# Fitting a helical minibinder to an antirepressor protein

The target is an antirepressor protein ant N-terminal domain-containing protein from Bacteroidota: MKNSSFNAKEIAKVNNVAIMASNDPRQLVPIKPICDALGIDAKAQRNRIDRDEILNSTGVIMTSVAADGKEREMYCIPLRYVFGWLFSIDTNRVDEEARPSVIKYKMQCYDVLYDHFSSYASFVNQKQKRQAEDWARIQILKKEFHEAKNKLAKATKQMNMTVDYSFEQWKANGKQLILDFDD

The starting design is a 66-residue minibinder with three helices: SLLMEAAVLVVELDITYHERKVDPKNKKKYSRRIKELERQGMEIVEKLSVEQLIEVLPFFIKMVSQ

A model of the two together, with the target as the first chain:
């Protein structure tokens, strides 16, 4: 079966590595960028996925064109199965001397996740409040600009009235420069 | 929330993988626990929308990488 060209979008970035997903309903995700972000071997992970009781039929080879014009094959799985794959990864980075604190360390990671999801709602609320405040300030500045424009127009009209004031008018007004300005 | 339940499962998986490595006499017990946790995780993931999955993906990758 011929693999389609990879038409995809970036859905995340982790450790400066872009994670891509196809635009079709399957949301196919290449595993190599995730492996790079995790510091694990992509070929070994492909073999494990292919042998997994649940994941073994989810892999799809997609083709993309690299910057050098060469076609490259990418092993992909649907987005939902990425989580199943991530659940299966055994990342053992704890020395035995650090073992008593492993649970405490992992609970700290839990706290970070909790703060992130609750903080997103707070971020949206704060952003919306700031946007409303900025809009109000812009309306005030627009009003001030309009008022300044009108004052300039009035001063220009008054100057033109002075420019047009004639010698005949001066004499008729008792040799005084009398100009009536509107407010 | 479902996202918090999934995050907790990642932590429990990591702990259980560690215990299996350091206590091999009980390897079969831990392996069964791991499979059950993976099943529970997939149940949660099946309930999430594509938008929610995209939102949490970087955190799950970072959790696994620690």
């Amino acid at each position: 079966m011929k693999n389609s060209s990879f038409n995809a979008k970036e859905i995340a970035k982790v450790n400066n590595v872009a994670i891509m997903a196809s635009n079709d309903p399957r949301q196919l995700v290449p595993i190599k960028p995730i492996c790079d972000a995790l510091g694990i071997d992509a070929k070994a992970q492909r073999n494990r996925i292919d042998r997994d009781e649940i994941l073994n039929s989810t892999g799809v080879i997609m083709t993309s064109v690299a910057a050098d014009g060469k076609e490259r094959e990418m092993y992909c799985i649907p987005l939902r199965y990425v989580f199943g794959w991530l659940f299966s990864i055994d990342t053992n980075r704890v020395d035995e001397e650090a073992r008593p604190s492993v649970i405490k360390y992992k609970m700290q990671c839990y706290d970070v996740l909790y703060d992130h999801f609750s903080s997103y709602a707070s971020f949206v609320n704060q952003k919306q409040k700031r946007q409303a405040e900025d809009w109000a300030r812009i309306q005030i500045l627009k009003k001030e600009f309009h008022e300044a424009k009108n004052k300039l127009a009035k001063a220009t009209k008054q100057m033109n009235m002075t420019v047009d004031y004639s010698f005949e008018q001066w004499k008729a007004n008792g040799k005084q420069l009398i100009l009536d300005f509107d407010d | 929330s479902l996202l918090m339940e999934a995050a907790v499962l990642v932590v429990e998986l990591d702990i259980t993988y560690h215990e299996r490595k350091v206590d091999p006499k009980n390897k079969k017990k831990y392996s069964r626990r791991i499979k059950e946790l993976e099943r529970q995780g997939m149940e949660i993931v099946e309930k999430l929308s594509v938008e929610q999955l995209i939102e949490v993906l970087p955190f799950f990758i970072k959790m696994v990488s620690q």

The site is largely hydrophobic. Target helices supply F83, L86, F87, L113 and F117, along with I34 and L38, while strands add I11 and V14. Charged target residues include R80, D90, R99 and K106.

Every structure and effect on binding described here is computed rather than measured.

## Trial 1

What happens when the starting design receives E55D/F59Q? The pair is predicted to be very harmful, and the start stays in place. Binder E55 originally lies against target F117, and binder F59 against target L113 and H116. The variant cannot be placed reliably. Trading an aromatic ring for a polar amide plausibly costs hydrophobic contact, though the shorter acid may also matter.

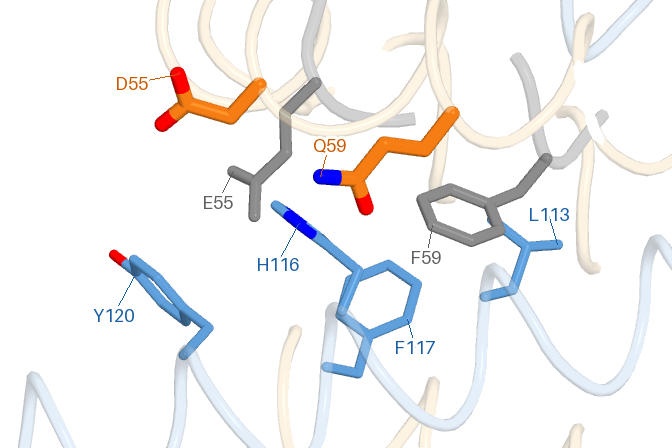
E55D/F59Q is shown with target L113, H116, F117 and Y120, with old side chains gray, new ones orange and target residues blue. In every panel, a dashed line is a polar contact in that particular model; the text goes by what most predictions agree on, which may be fewer bonds.

## Trial 2

How does the starting design fare with A6L/L48M/S65A? The modelled interface improves greatly, making this the best design so far. Binder A6 only grazes target F87, whereas leucine rests against the ring, a likely but unisolated source of the gain. Binder position 48 keeps its backbone hydrogen bond to target R80, and position 65 eases away from target L38. Elsewhere, binder Y17 gains a hydrogen bond to the target's F87 backbone.

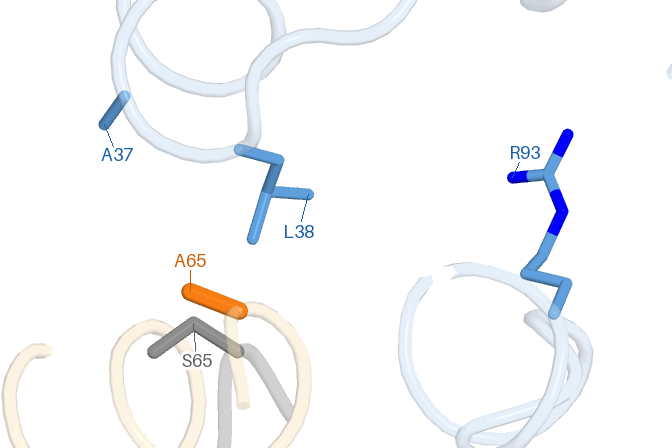
S65A appears beside target A37, L38 and R93.

## Trial 3

What does adding S1M/Y17R/E55D do? It is predicted to impair binding and is not kept. Binder Y17 hydrogen-bonds to the backbones of target F87 and S88 and contacts I89 and D90. Arginine retains only the F87 and D90 interactions, suggesting that tyrosine fits this loop better. Binder position 1 still has no stable contact, and position 55 still only brushes target H116.

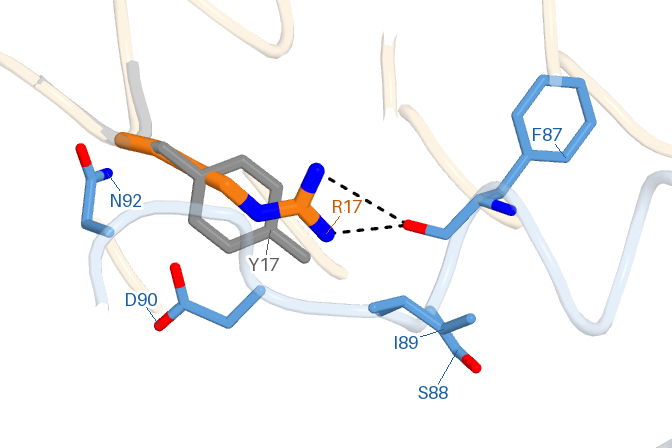
Y17R is shown with target F87, S88, I89 and D90, with the old binder overlaid on the new pose.

## Trial 4

How does V10A/V64I compare with the best design so far? It is predicted to be harmless, but brings no clear gain and is not carried forward. Binder position 10 gives up only a marginal contact with target F87. Isoleucine at binder position 64 stays against target L38 and L86 while exchanging I89 for T91, so it appears to do much the same job as valine.

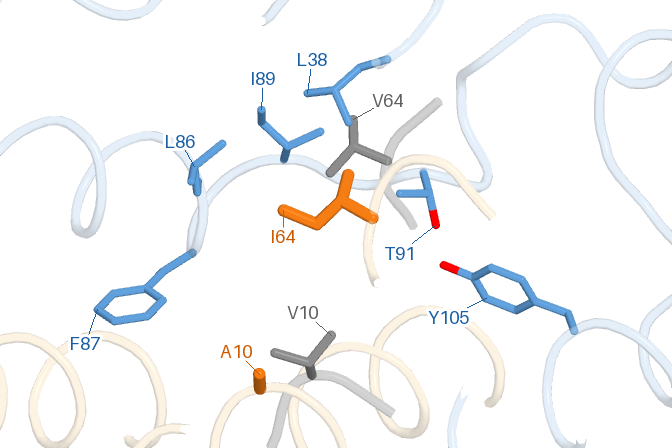
V10A/V64I appears with target L38, L86, F87, I89 and T91.

## Trial 5

What follows from E38D/I61R? A large predicted loss rules the pair out, and no dependable pose emerges. Binder I61 normally nestles among target V14, I19, I34 and L38, a hydrophobic patch probably ill suited to charged arginine. Meanwhile, E38D shortens a side chain that contacts target F87 and S88, while retaining the negative charge that sat near target D52.

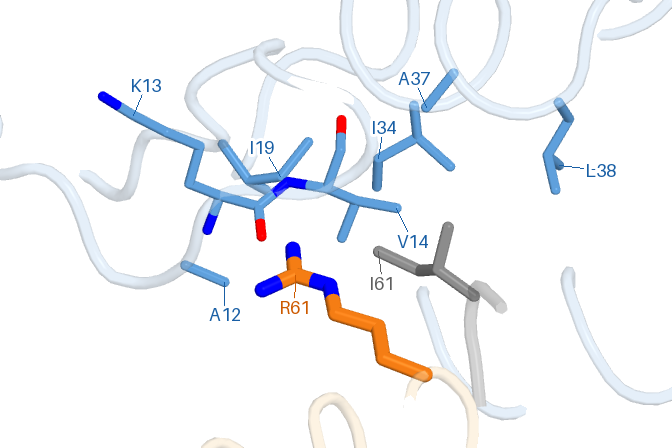
I61R is overlaid on the earlier pose, among target V14, I19, I34 and L38.

## Trial 6

Where does L3V/V45K/E55I lead? The modelled interface deteriorates sharply, leaving the binder's placement uncertain, and the set is dropped. Binder V45 sits against target R80, F83 and F87, so lysine would bring a positive charge beside an arginine and nonpolar rings. Shortening binder L3 may also cost contact with target F117, while binder E55 has little contact to lose.

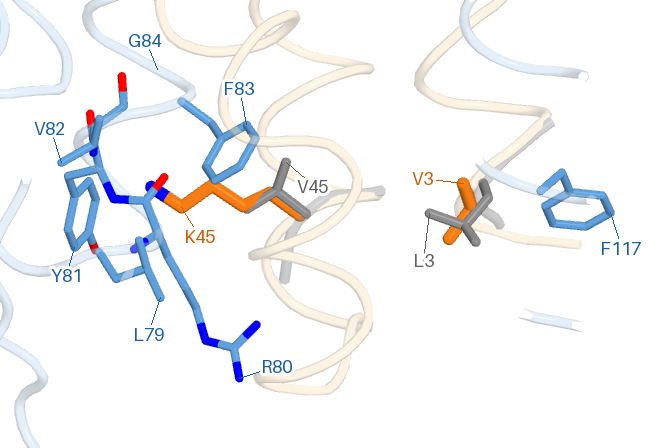
L3V/V45K is overlaid on the earlier pose, with target R80, F83, G84 and F117.

## Trial 7

And what about V45M/K62A/A65L? These mutations are predicted to impair binding severely and are discarded. With no trustworthy pose, only the old contacts offer clues. Methionine may be too long for the space binder V45 fills by target F83 and F87, and leucine may crowd target A37 and L38. K62A also removes a side chain that contacts target V14.

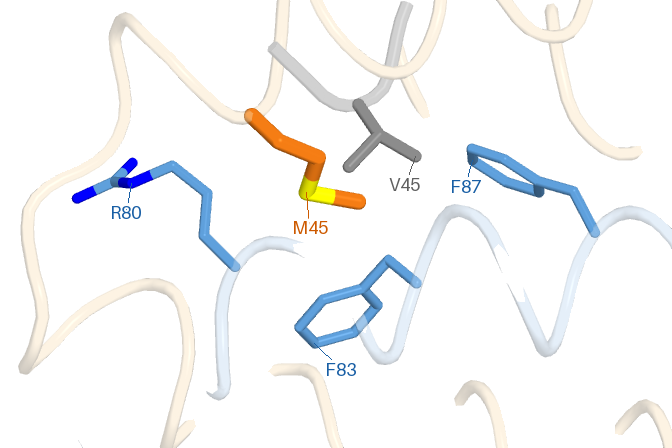
V45M is shown with target R80, F83 and F87.

## Trial 8

What is the effect of A7M/Y17D/I61Y? The predicted loss is large, so none is kept. Binder A7 has no lasting contact, but Y17D removes the ring lying against target I89 and D90. I61Y introduces a bulkier group where isoleucine fits among target V14, I19, I34 and L38. Either could be responsible, and the variant yields no reliable structure to check.

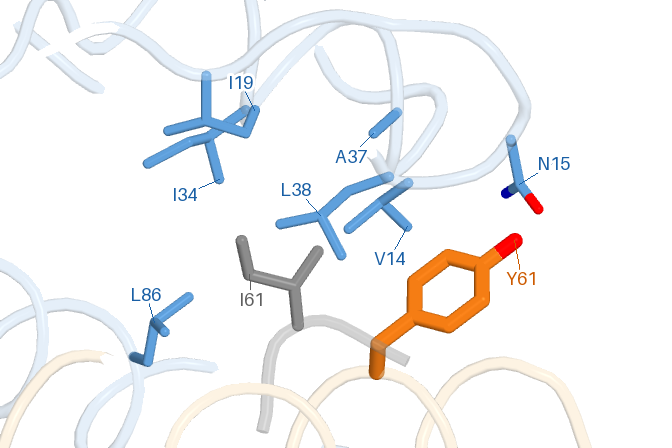
I61Y is overlaid on the earlier pose, near target V14, I19, I34 and L38.

## Trial 9

How does the design respond to E51M/L57E? The pair is predicted to be very harmful and is set aside, with no convincing bound arrangement. Binder E51 only skims target Y120, whereas binder L57 lies against target I11 and F83. Burying a carboxylate between those nonpolar side chains is the likelier problem.

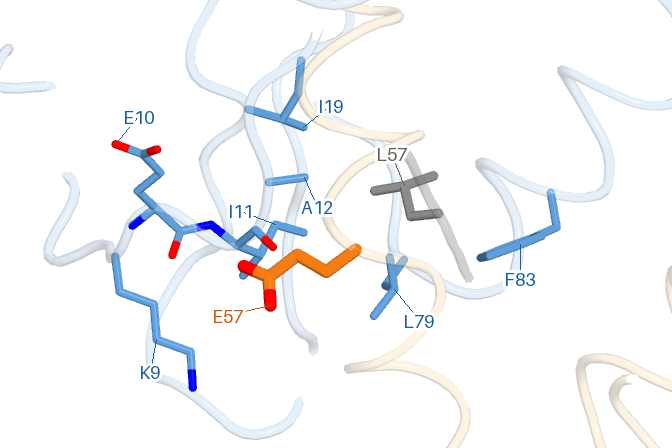
L57E is overlaid on the earlier pose, with target I11, I19, L79 and F83.

## Trial 10

What comes of E38Q/F60V? It is predicted to improve binding and becomes the best design so far. Glutamine removes a negative charge near target D52 and hydrogen-bonds to the target's F87 backbone. Valine, though smaller than phenylalanine, contacts target L86 as well as F83. Both reduced repulsion and a closer fit may contribute. Elsewhere, binder L6 reaches target F83, and binder D14 switches its hydrogen bond from target T91 to Y105.

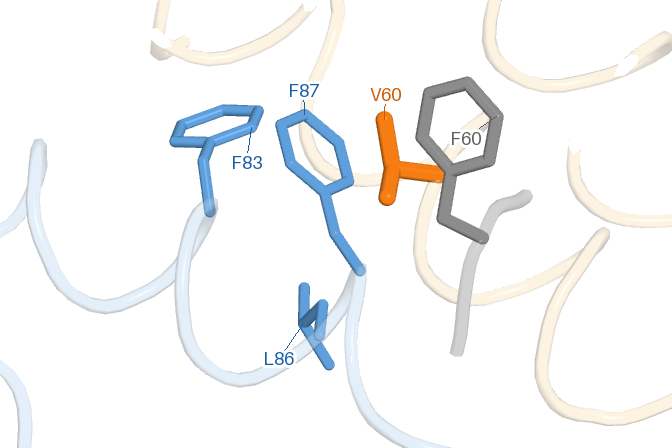
F60V appears beside target F83, L86 and F87.

## Trial 11

What changes with V22E/F59Y? The modelled interface deteriorates, and the pair is left behind. Tyrosine keeps phenylalanine's contacts with target V112, L113 and H116, while binder position 22 trades faint contact with target P100 and V102 for faint contact with R99. Binder D14 loses its hydrogen bond to target Y105, but binder Y17 regains one to target S88. These contacts do not clearly explain the result.

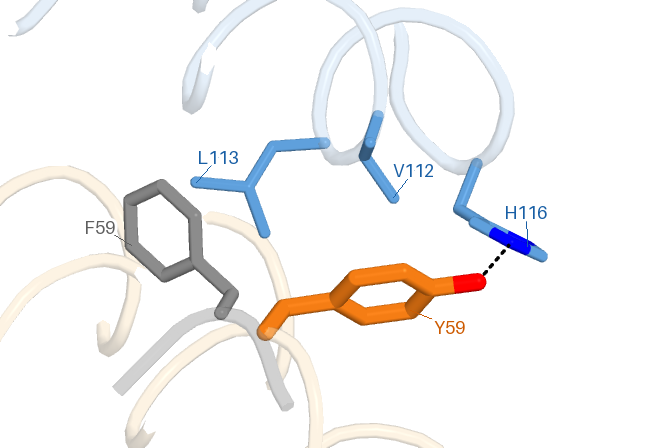
F59Y is shown with target V112, L113 and H116, with the old binder overlaid on the new pose.

## Trial 12

How does L13F/H18E/V60M turn out? It brings a large predicted loss and is not retained. Binder H18 hydrogen-bonds to target N92 and contacts P100, V102 and Y105. Glutamate exchanges these for a salt bridge with target R99, which may be poor compensation. Binder position 13 still contacts target F87, and position 60 now reaches it too, so their added bulk could also shift the fit.

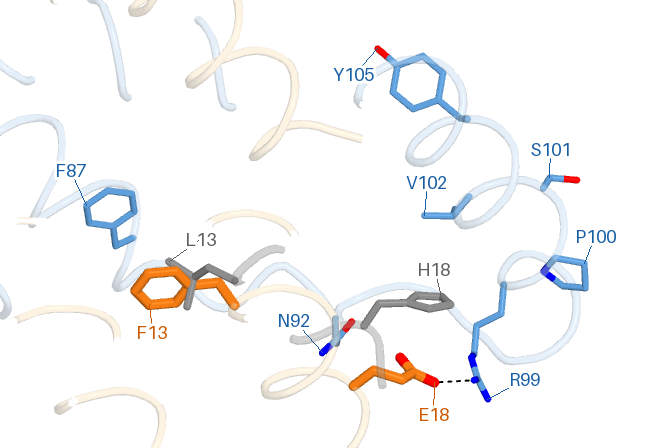
L13F/H18E appears with target F87, N92, R99, P100, V102 and Y105.

## Trial 13

What should we expect from G41M/S49W/A65H? The set is predicted to be strongly harmful and is rejected. The original small residues lie at the edge of contact: binder G41 with target F87, binder S49 with target R80, and binder A65 with target A37, L38 and T91. Larger side chains may not fit, though the variant has no credible pose to confirm this.

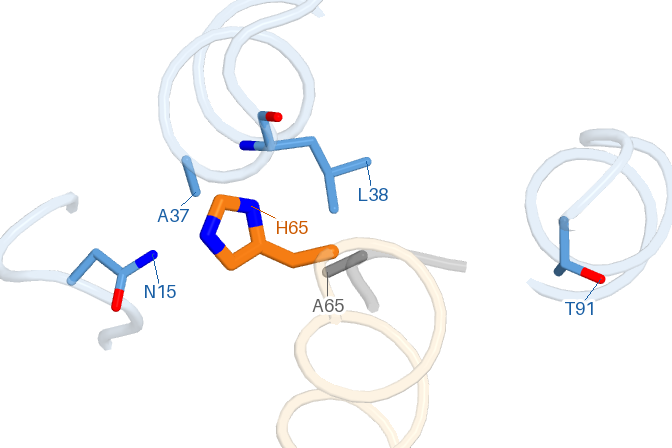
A65H is shown with target N15, A37, L38 and T91.

## Trial 14

What does V60D/I61A do to the interface? Predicted binding is badly impaired, the pose becomes uncertain, and the pair is dropped. Aspartate puts a charge where valine meets target F83 and L86. Alanine removes most of the side chain that reaches target V14, I34 and L38. Both plausibly undermine hydrophobic packing.

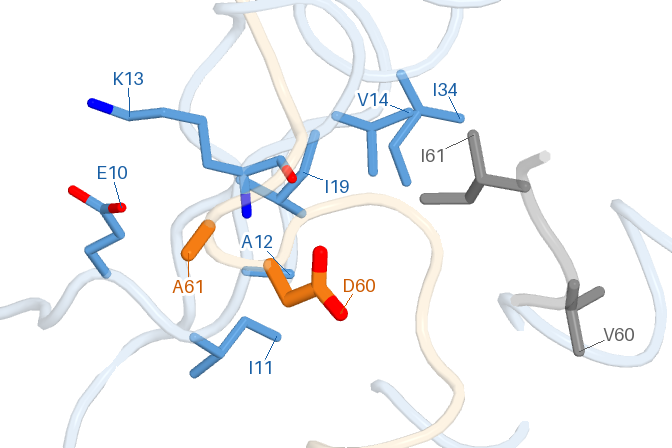
V60D/I61A is overlaid on the earlier pose, with target I11, V14, I19 and I34.

## Trial 15

How does L6F/D14M fare? The pair is predicted to be helpful and is carried forward. Phenylalanine keeps leucine's contacts with target F83 and F87, offering them an aromatic surface. Methionine gives up a hydrogen bond to target Y105 but still lies against it. More nonpolar contact with these rings may explain the gain, although neither mutation is tested alone.

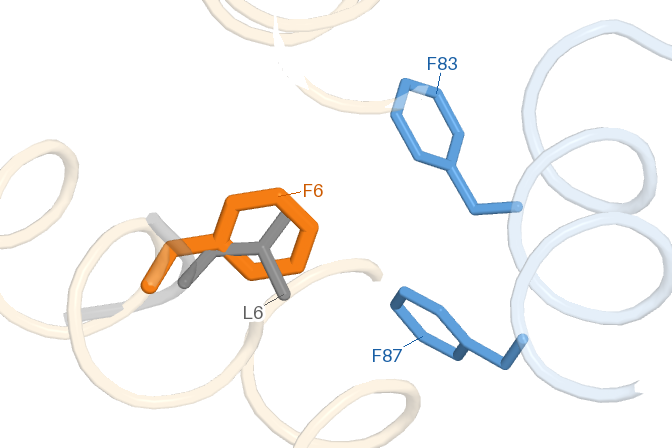
L6F appears beside target F83 and F87.

## What this target wants from a binder

The best design overall comes from trial 15 and carries A6F/D14M/E38Q/L48M/F60V/S65A, a large predicted gain over the start: SLLMEFAVLVVELMITYHERKVDPKNKKKYSRRIKELQRQGMEIVEKMSVEQLIEVLPFVIKMVAQ

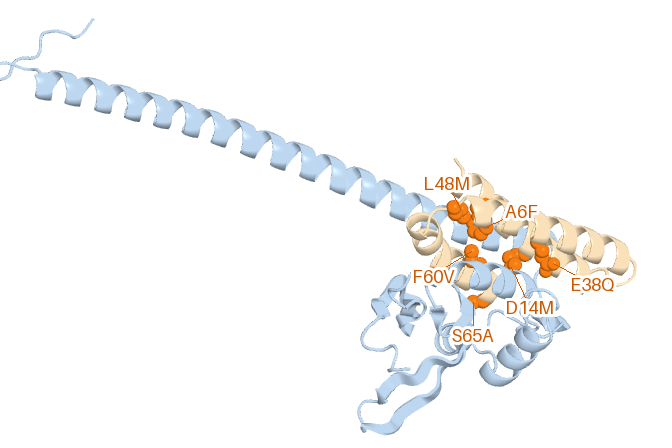
The final complex shows the target in pale blue and the binder in pale orange, with side chains that differ from the start as orange spheres.

The predictions favor a hydrophobic core around target F83, L86 and F87. On the binder, that means a large nonpolar residue at position 6, compact valines at 45 and 60, and leucine at 57. Binder I61 covers the target patch at V14, I34 and L38, while binder F59 covers target V112, L113 and H116. Binder position 64 appears to accept valine or isoleucine.

Around that core, the favored binder has neutral Q38 and aromatic Y17 hydrogen-bonding to the target's F87 backbone. Its M14 lies against target Y105, and its H18 reaches target P100 and V102.

Because every trial combines mutations, these preferences remain inferences. The predictions argue against charges at binder positions 45, 57, 60 and 61, more polar replacements for F59, and bulky residues at 41, 49 and 65. They favor keeping well-fitted contacts over trading them for a salt bridge or extra size.